# Side-chain replacements in a minibinder against a bacterial single-stranded DNA-binding protein

A lone tryptophan stood out on the β-strands of the target, a bacterial single-stranded DNA-binding protein, in a site otherwise rich in valines and arginines. A helical minibinder of 94 residues was modelled against this surface and varied in successive rounds, each variant being made from the best design so far, the current lead, and compared with it. However plausible they seem, the structures and binding effects described here were all computed, and none was measured.

Target sequence: MASFVTDDFFLVSHMMDGLITGRLTGTPEHRSDRNRRPFMVARVRSEASDGTSIPVNVVAFDAQACEVLRNLIEGDAVALRGSFTPKVWIDRQEQPHPVLDVVAHQVMATPEFQDR

Starting binder sequence: SKLEELKNKIRETGEKLDAVGDTPEADKYSKELLKLLDEFGKAAGQQEEPNEELIIDFMAKEFTFLLYYQFDMSVDIMVEIVEEALEIIDKIIQ

In the starting model, the binder's third helix lay across the target's strands and supplied most of the contacts. The second and fourth helices and the connecting loops made the rest.

## Round 1: F63K

The first replacement put lysine in place of Phe63, which sat midway along the binder's third helix against the target's Asn57, Val59, Asp101 and Val102. Computed binding fell sharply. The variant could not be placed on the target with confidence, probably because a charged, flexible chain was a poor substitute for a ring on this partly nonpolar patch.

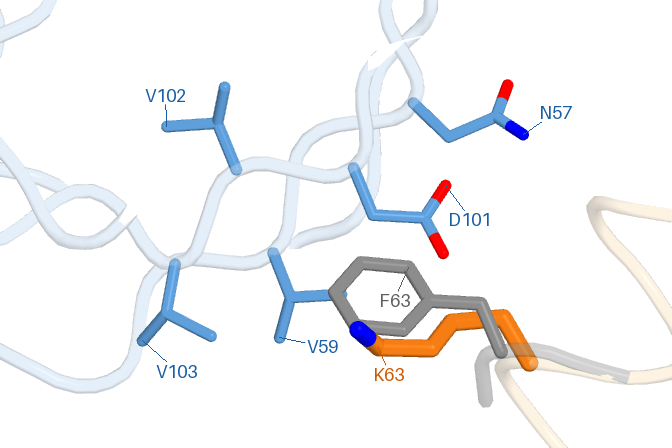
F63K is shown with the old side chain in gray, the new one in orange, and target residues Asn57, Val59, Asp101, Val102 and Val103 in blue. Each close-up shows one of several predicted models, with close polar atoms joined by dashes; the text goes by what most predictions agree on, which may be fewer bonds.

## Round 2: E52P

Glu52, near the start of the third helix, rested against the target's Trp89 and was changed to proline. The ranking hardly moved, and the starting design remained the current lead. Proline also lay against Trp89, suggesting that this contact needed no charge. Its ring is generally easier to accommodate in the first turn of a helix than further along.

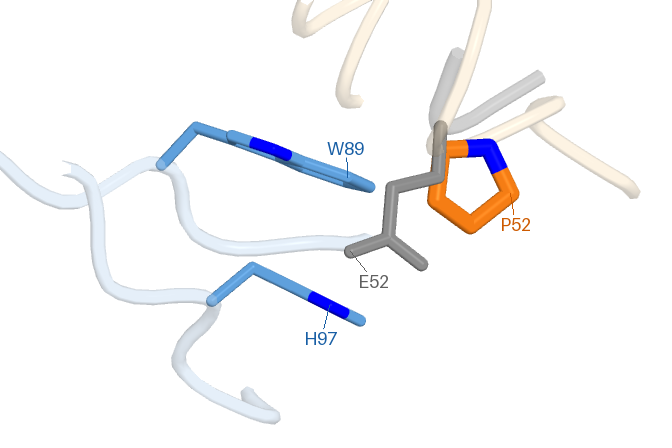
E52P is shown beside the target's Trp89 and His97.

## Round 3: I55Y

One turn further on, the binder's Ile55, another neighbour of the target's Trp89, became tyrosine. This variant ranked far worse. No reliable bound arrangement emerged, and a likely explanation was that the space beside the indole suited a compact aliphatic group better than a long aromatic one.

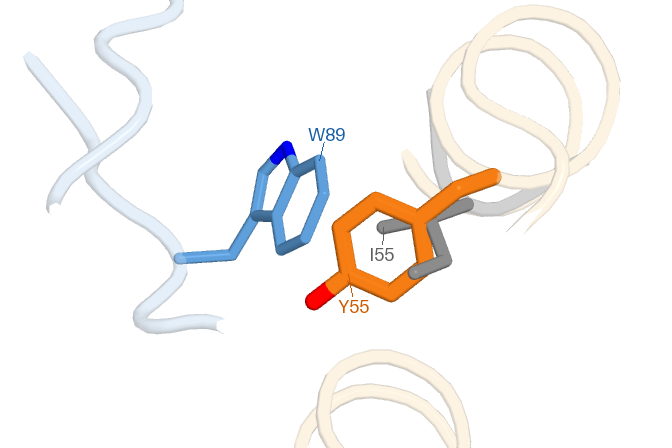
I55Y is shown next to the target's Trp89.

## Round 4: K35H and M59D

Histidine replaced Lys35, a second-helix residue with no lasting target contact, while aspartate replaced Met59, which touched the target's Trp89 and Val99 from the third helix. Together they were expected to reduce affinity greatly, and the model no longer settled on a complex. Putting a carboxylate against nonpolar side chains seemed the more likely cause, although the two replacements were not tested apart.

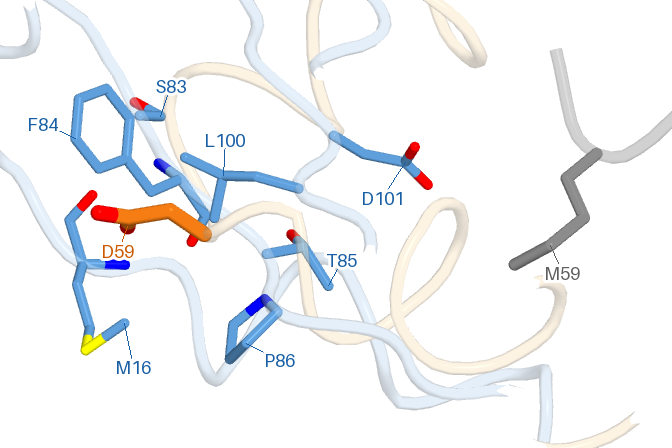
M59D is shown with the variant laid onto the earlier design's pose, among target residues including Phe84, Pro86, Leu100 and Asp101.

## Round 5: G45N and Q70V

Gly45 of the second helix, which only grazed the target from Trp89 to Arg92, became asparagine, and Gln70 of the third, which had no consistent partner on the target, became valine. Computed binding went down steeply, leaving the binder's position uncertain. The earlier contacts did not explain the loss. Valine's modest helix propensity may have contributed, but neither replacement could be singled out.

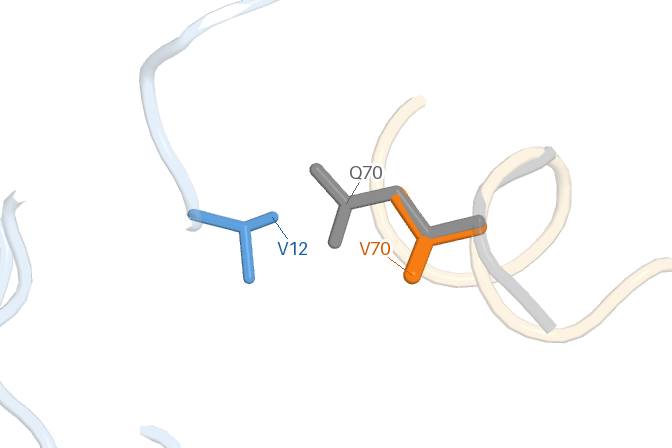
Q70V is shown near the target's Val12, with the variant superimposed on the earlier design's pose.

## Round 6: I56E

Ile56, on the third helix, leaned on the target's Pro55 and was exchanged for glutamate. The variant ranked far better and became the current lead. Glu56 kept the contact with Pro55 and added a salt bridge to the target's Arg45, while the binder's Ala60 shifted its packing from Asn57 to Arg43. Glutamate appeared to serve both neighbours, its methylene groups covering the proline and its carboxylate reaching the arginine.

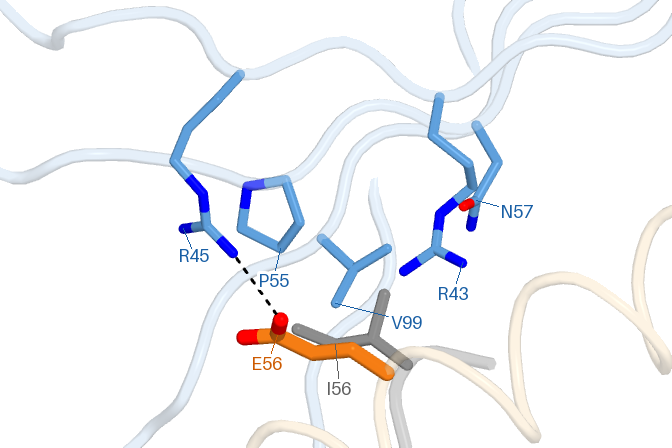
I56E is shown with the target's Arg43, Arg45, Pro55, Asn57 and Val99.

## Round 7: S74D

In the loop after the third helix, Ser74 hydrogen-bonded to the target's Asp33 through both backbone and side chain. Replacing it with aspartate left computed binding essentially level, and serine was retained. Asp74 lost those bonds and only brushed the target's Arg36, which implied that they contributed little on balance.

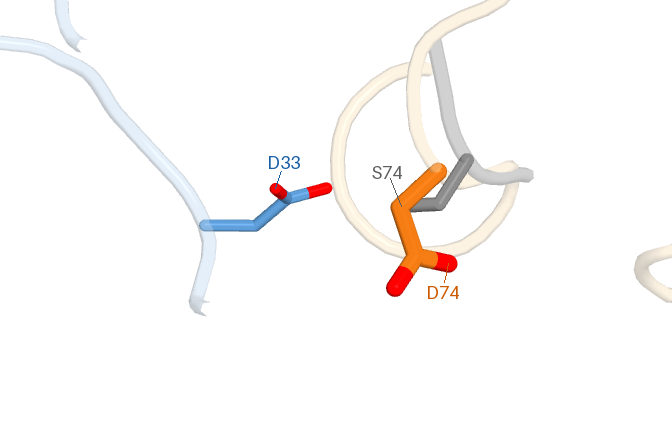
S74D is shown alongside the target's Asp33.

## Round 8: F63Y

Tyrosine added a hydroxyl to the binder's Phe63, whose ring still lay on the target's Asn57, Val59, Asp101 and Val102. Small as it was, the change was expected to reduce affinity severely. As with lysine, no dependable placement was found. The patch probably lacked either the room or a suitable hydrogen-bond partner for a polar tip.

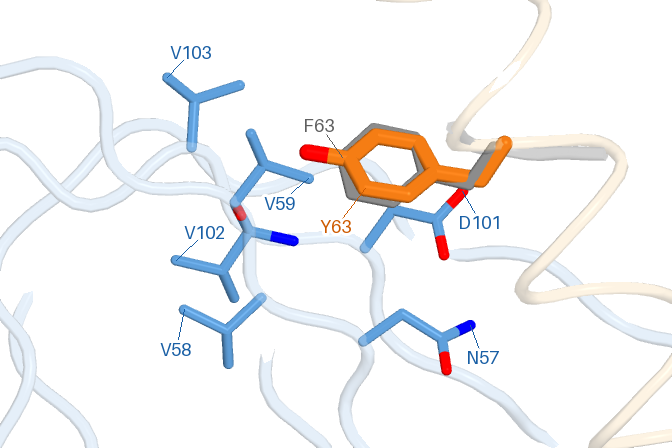
F63Y is shown on the earlier design's pose, with the target's Asn57 to Val59 and Asp101 to Val103.

## Round 9: Q46K

Lysine replaced Gln46 of the second helix, which hydrogen-bonded to the backbone of the target's Ile90 and, through its own backbone, to Arg92. The variant ranked alongside the current lead and was not kept. Lys46 preserved the Arg92 bond, traded Ile90 for the backbone of Asp91 and formed a salt bridge with Glu94. Elsewhere, the binder's Phe71 gained a backbone hydrogen bond to the target's Arg36. The cost of desolvating these polar groups may have offset their benefit.

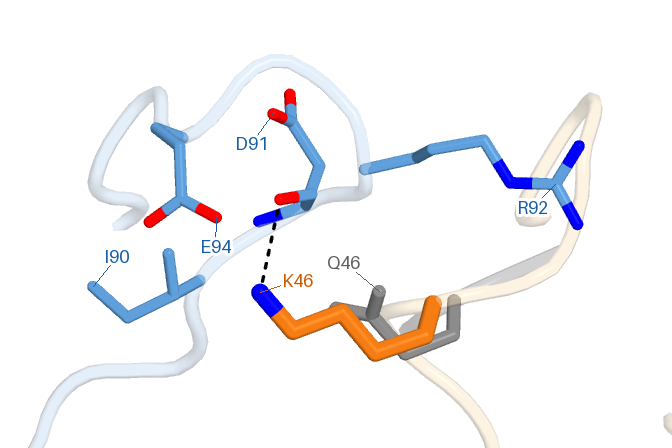
Q46K is shown with the target's Ile90, Asp91, Arg92 and Glu94.

## Round 10: G14A and F71H

Gly14, in the first helix and without a stable target contact, became alanine, while Phe71, which met the target's Phe61 at the end of the third helix, became histidine. Computed binding went up, and both replacements were carried forward. His71 still lay against Phe61 and Ala14 gained no partner, so the contacts offered no clear explanation. Alanine may have steadied its helix, or a smaller, more polar ring may have suited position 71, but their contributions could not be separated.

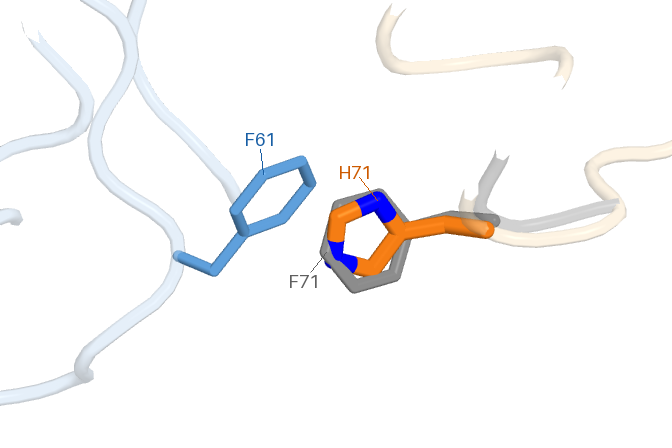
F71H is shown against the target's Phe61.

## Round 11: F63N and H71W

Asparagine replaced the binder's Phe63, seated on the target's Asn57, Val59, Asp101 and Val102, and tryptophan replaced His71 beside the target's Phe61. The pair ranked far below the current lead and gave no convincing complex. Given the lysine and tyrosine variants, losing Phe63 was probably sufficient, and the effect of the tryptophan remained unknown.

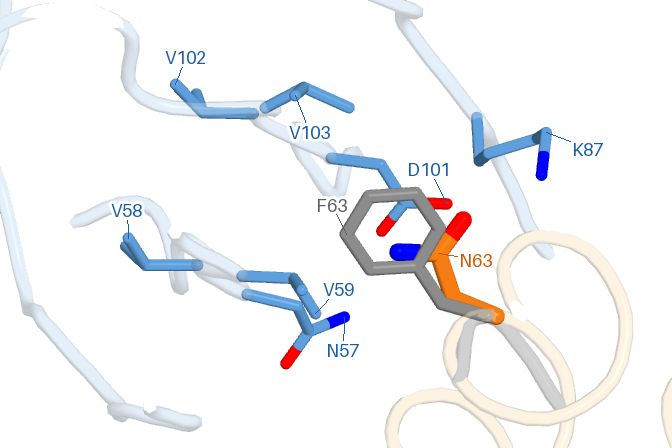
F63N is shown overlaid on the earlier design's pose, among target residues including Asn57, Val59, Lys87 and Asp101.

## Round 12: I55F and M59E

The binder's Ile55 and Met59 both touched the target's Trp89, with the methionine also reaching Val99. When they became phenylalanine and glutamate, respectively, computed binding dropped heavily and the binding mode was unresolved. The result echoed rounds 3 and 4, and either an oversized ring at position 55 or a charge at position 59 could have disrupted the packing around the indole.

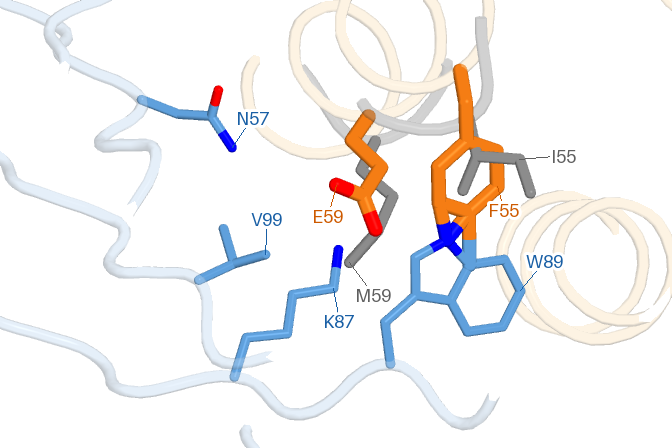
I55F and M59E are shown with the target's Asn57, Lys87, Trp89 and Val99.

## Round 13: Y68L

Tyr68, late in the third helix and in contact with the target's Phe39, was changed to leucine. This replacement was expected to enhance affinity, and the variant became the current lead. Leu68 stayed on Phe39, while new contacts appeared elsewhere: the binder's Phe63 reached the target's Val58, and the target's Arg37 gained a backbone hydrogen bond from the binder's Asp72 and packing from Met73. The smaller side chain may have let the helix and its following loop settle closer.

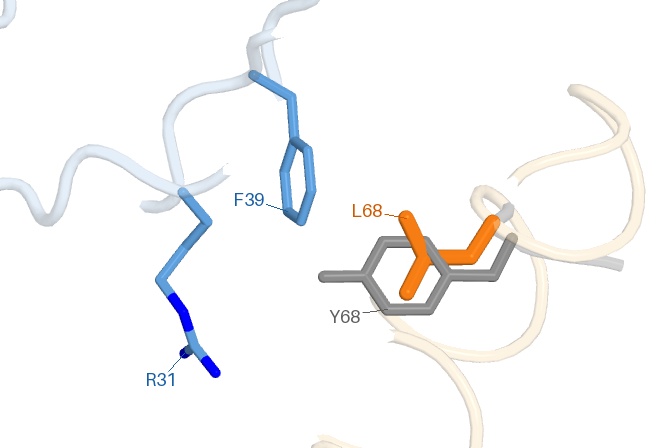
Y68L is shown with the target's Arg31 and Phe39.

## Round 14: I55W and E56D

Tryptophan took the place of Ile55, next to the target's Trp89, and aspartate that of Glu56, which paired with the target's Arg45 and covered Pro55. The variant ranked much worse. Trp55 still touched Trp89, but Asp56 lost the salt bridge and made only glancing contacts. The binder's Met59 left Trp89 and Val99, and its Phe63 left Val58, although Glu52 gained a hydrogen bond to the target's His97 and Leu68 reached its Phe61. Plausibly the bulky ring wedged the helix away while aspartate fell short of Arg45, but neither effect was isolated.

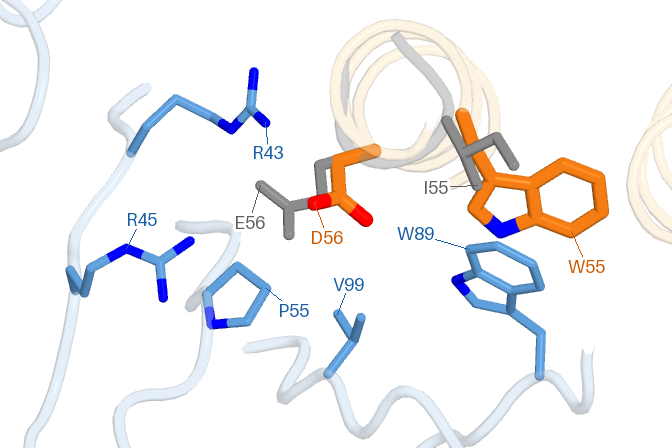
I55W and E56D are shown with the target's Arg43, Arg45, Pro55, Trp89 and Val99.

## Round 15: I77V

On the fourth helix, Ile77 lay against the target's Asp33 and Phe39 and was shortened to valine. Computed binding was about the same, so isoleucine stayed. Val77 kept both contacts and added Ser32, while the binder's Leu68 touched the target's Phe61. Either branched side chain appeared adequate here.

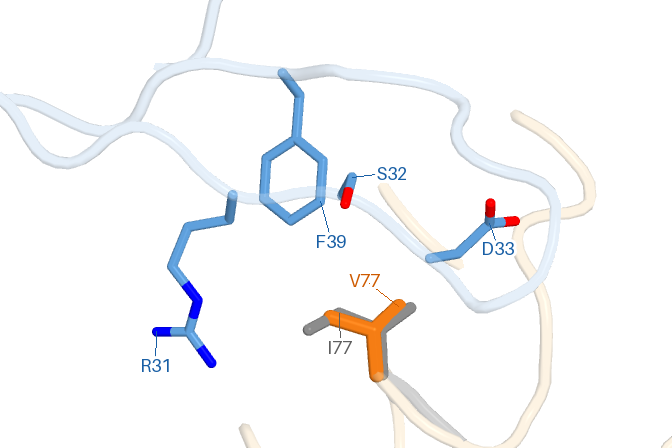
I77V is shown with the target's Arg31, Ser32, Asp33 and Phe39.

## Round 16: S74Y

Tyrosine replaced the loop residue Ser74, which by now hydrogen-bonded to the target's Asp33 and Asn35 and nestled against Asp33 and Arg34. No appreciable change in affinity was predicted, and the current lead stood. Tyr74 lost the side-chain hydrogen bonds but kept the backbone bond to Asp33 and extended the packing to Arg36; the binder's Leu68 again met Phe61. Together with round 7, this suggested a permissive position.

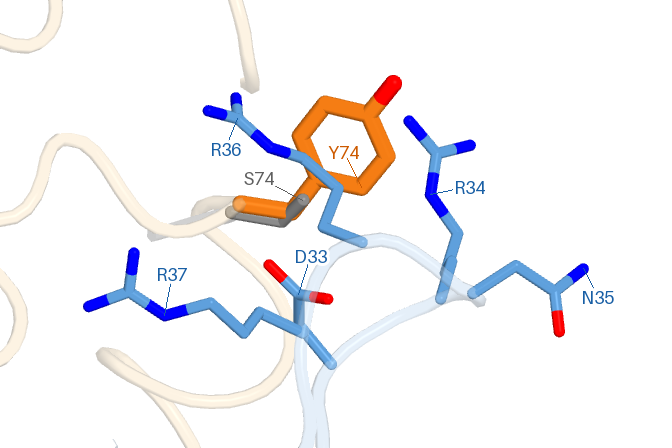
S74Y is shown beside the target segment from Asp33 to Arg37.

## Round 17: G45E

The binder's Gly45, in only faint contact with the target from Trp89 to Arg92, became glutamate. The variant ranked level with the current lead and was set aside. Glu45 rested on Trp89, and the binder's Asp76 and Ile77 gained contacts with the target's Asp33 and Arg31, respectively. However, Glu52 parted from the target's His97 and Phe63 from its Val58, so gains and losses may have cancelled. A simple lack of room at position 45 now seemed an unlikely explanation for round 5.

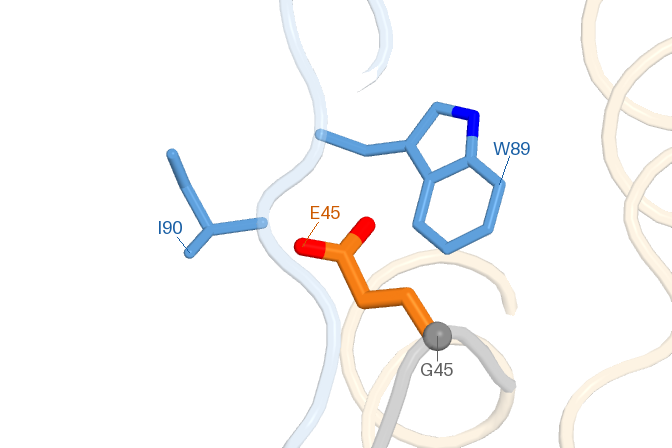
G45E is shown next to the target's Trp89 and Ile90.

## Round 18: Q46K

Lysine was tried again at Gln46, which still hydrogen-bonded to the target's Ile90 and Arg92, in a binder that had since acquired Ala14, Leu68 and His71. Once more computed binding held steady, and glutamine was retained. Lys46 bonded to the backbones of Ile90 and Asp91, lay against Asp91, kept the Arg92 bond and paired with Glu94. These additions were perhaps too exposed to water to bring a net gain.

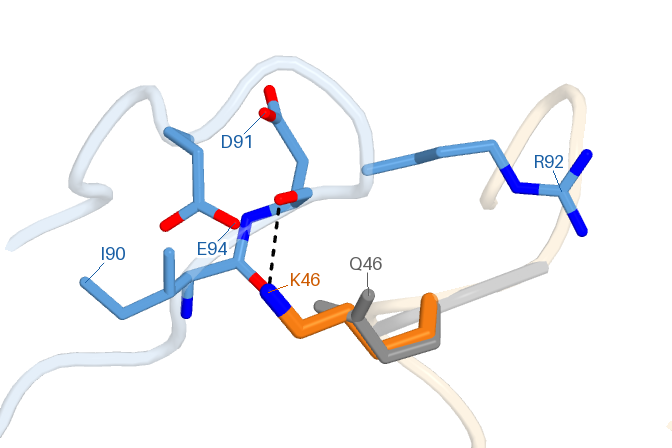
Q46K is shown among the target's Ile90, Asp91, Arg92 and Glu94.

## The resulting design

The best design overall was the one from round 13. It carried G14A, I56E, Y68L and F71H, ranked far better than the start, and had a confidently predicted interface.

Final binder sequence: SKLEELKNKIRETAEKLDAVGDTPEADKYSKELLKLLDEFGKAAGQQEEPNEELIEDFMAKEFTFLLLYQHDMSVDIMVEIVEEALEIIDKIIQ

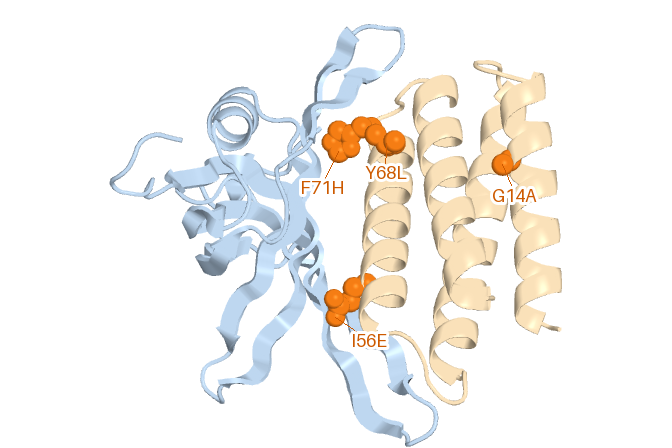
The whole final complex is shown with the target in pale blue, the binder in pale orange, and the side chains that differ from the start as orange spheres.

## What the predictions favoured in a binder

The predictions favoured a third helix with a closely fitted nonpolar face. Phe63 lay on the target's valine-rich strands, supported by Leu67, and every variant that replaced it ranked far worse, even the one with tyrosine. Around the target's Trp89, the preferred residues were a compact Ile55 and an uncharged Met59. Aromatic rings at position 55 and acids at position 59 appeared best avoided, although only I55Y was tested alone.

Around this core, the models favoured acidic side chains long enough to reach the target's arginines. The clearest case was Glu56 with Arg45. The binder's Asp57 also paired with Arg43, Glu80 and Glu84 with Arg31, and Asp22 with Arg34, but these were never varied. Leucine at position 68 was preferred to tyrosine against the target's Phe39, and His71 against its Phe61 was favoured in combination with Ala14.

Binder positions 45, 46, 52, 74 and 77 tolerated the single replacements tried, and extra contacts there brought no predicted advantage. The highest computed binding came from keeping the nonpolar core free of added bulk and polarity, with leucine beside the target's Phe39 and glutamate within reach of its Arg45.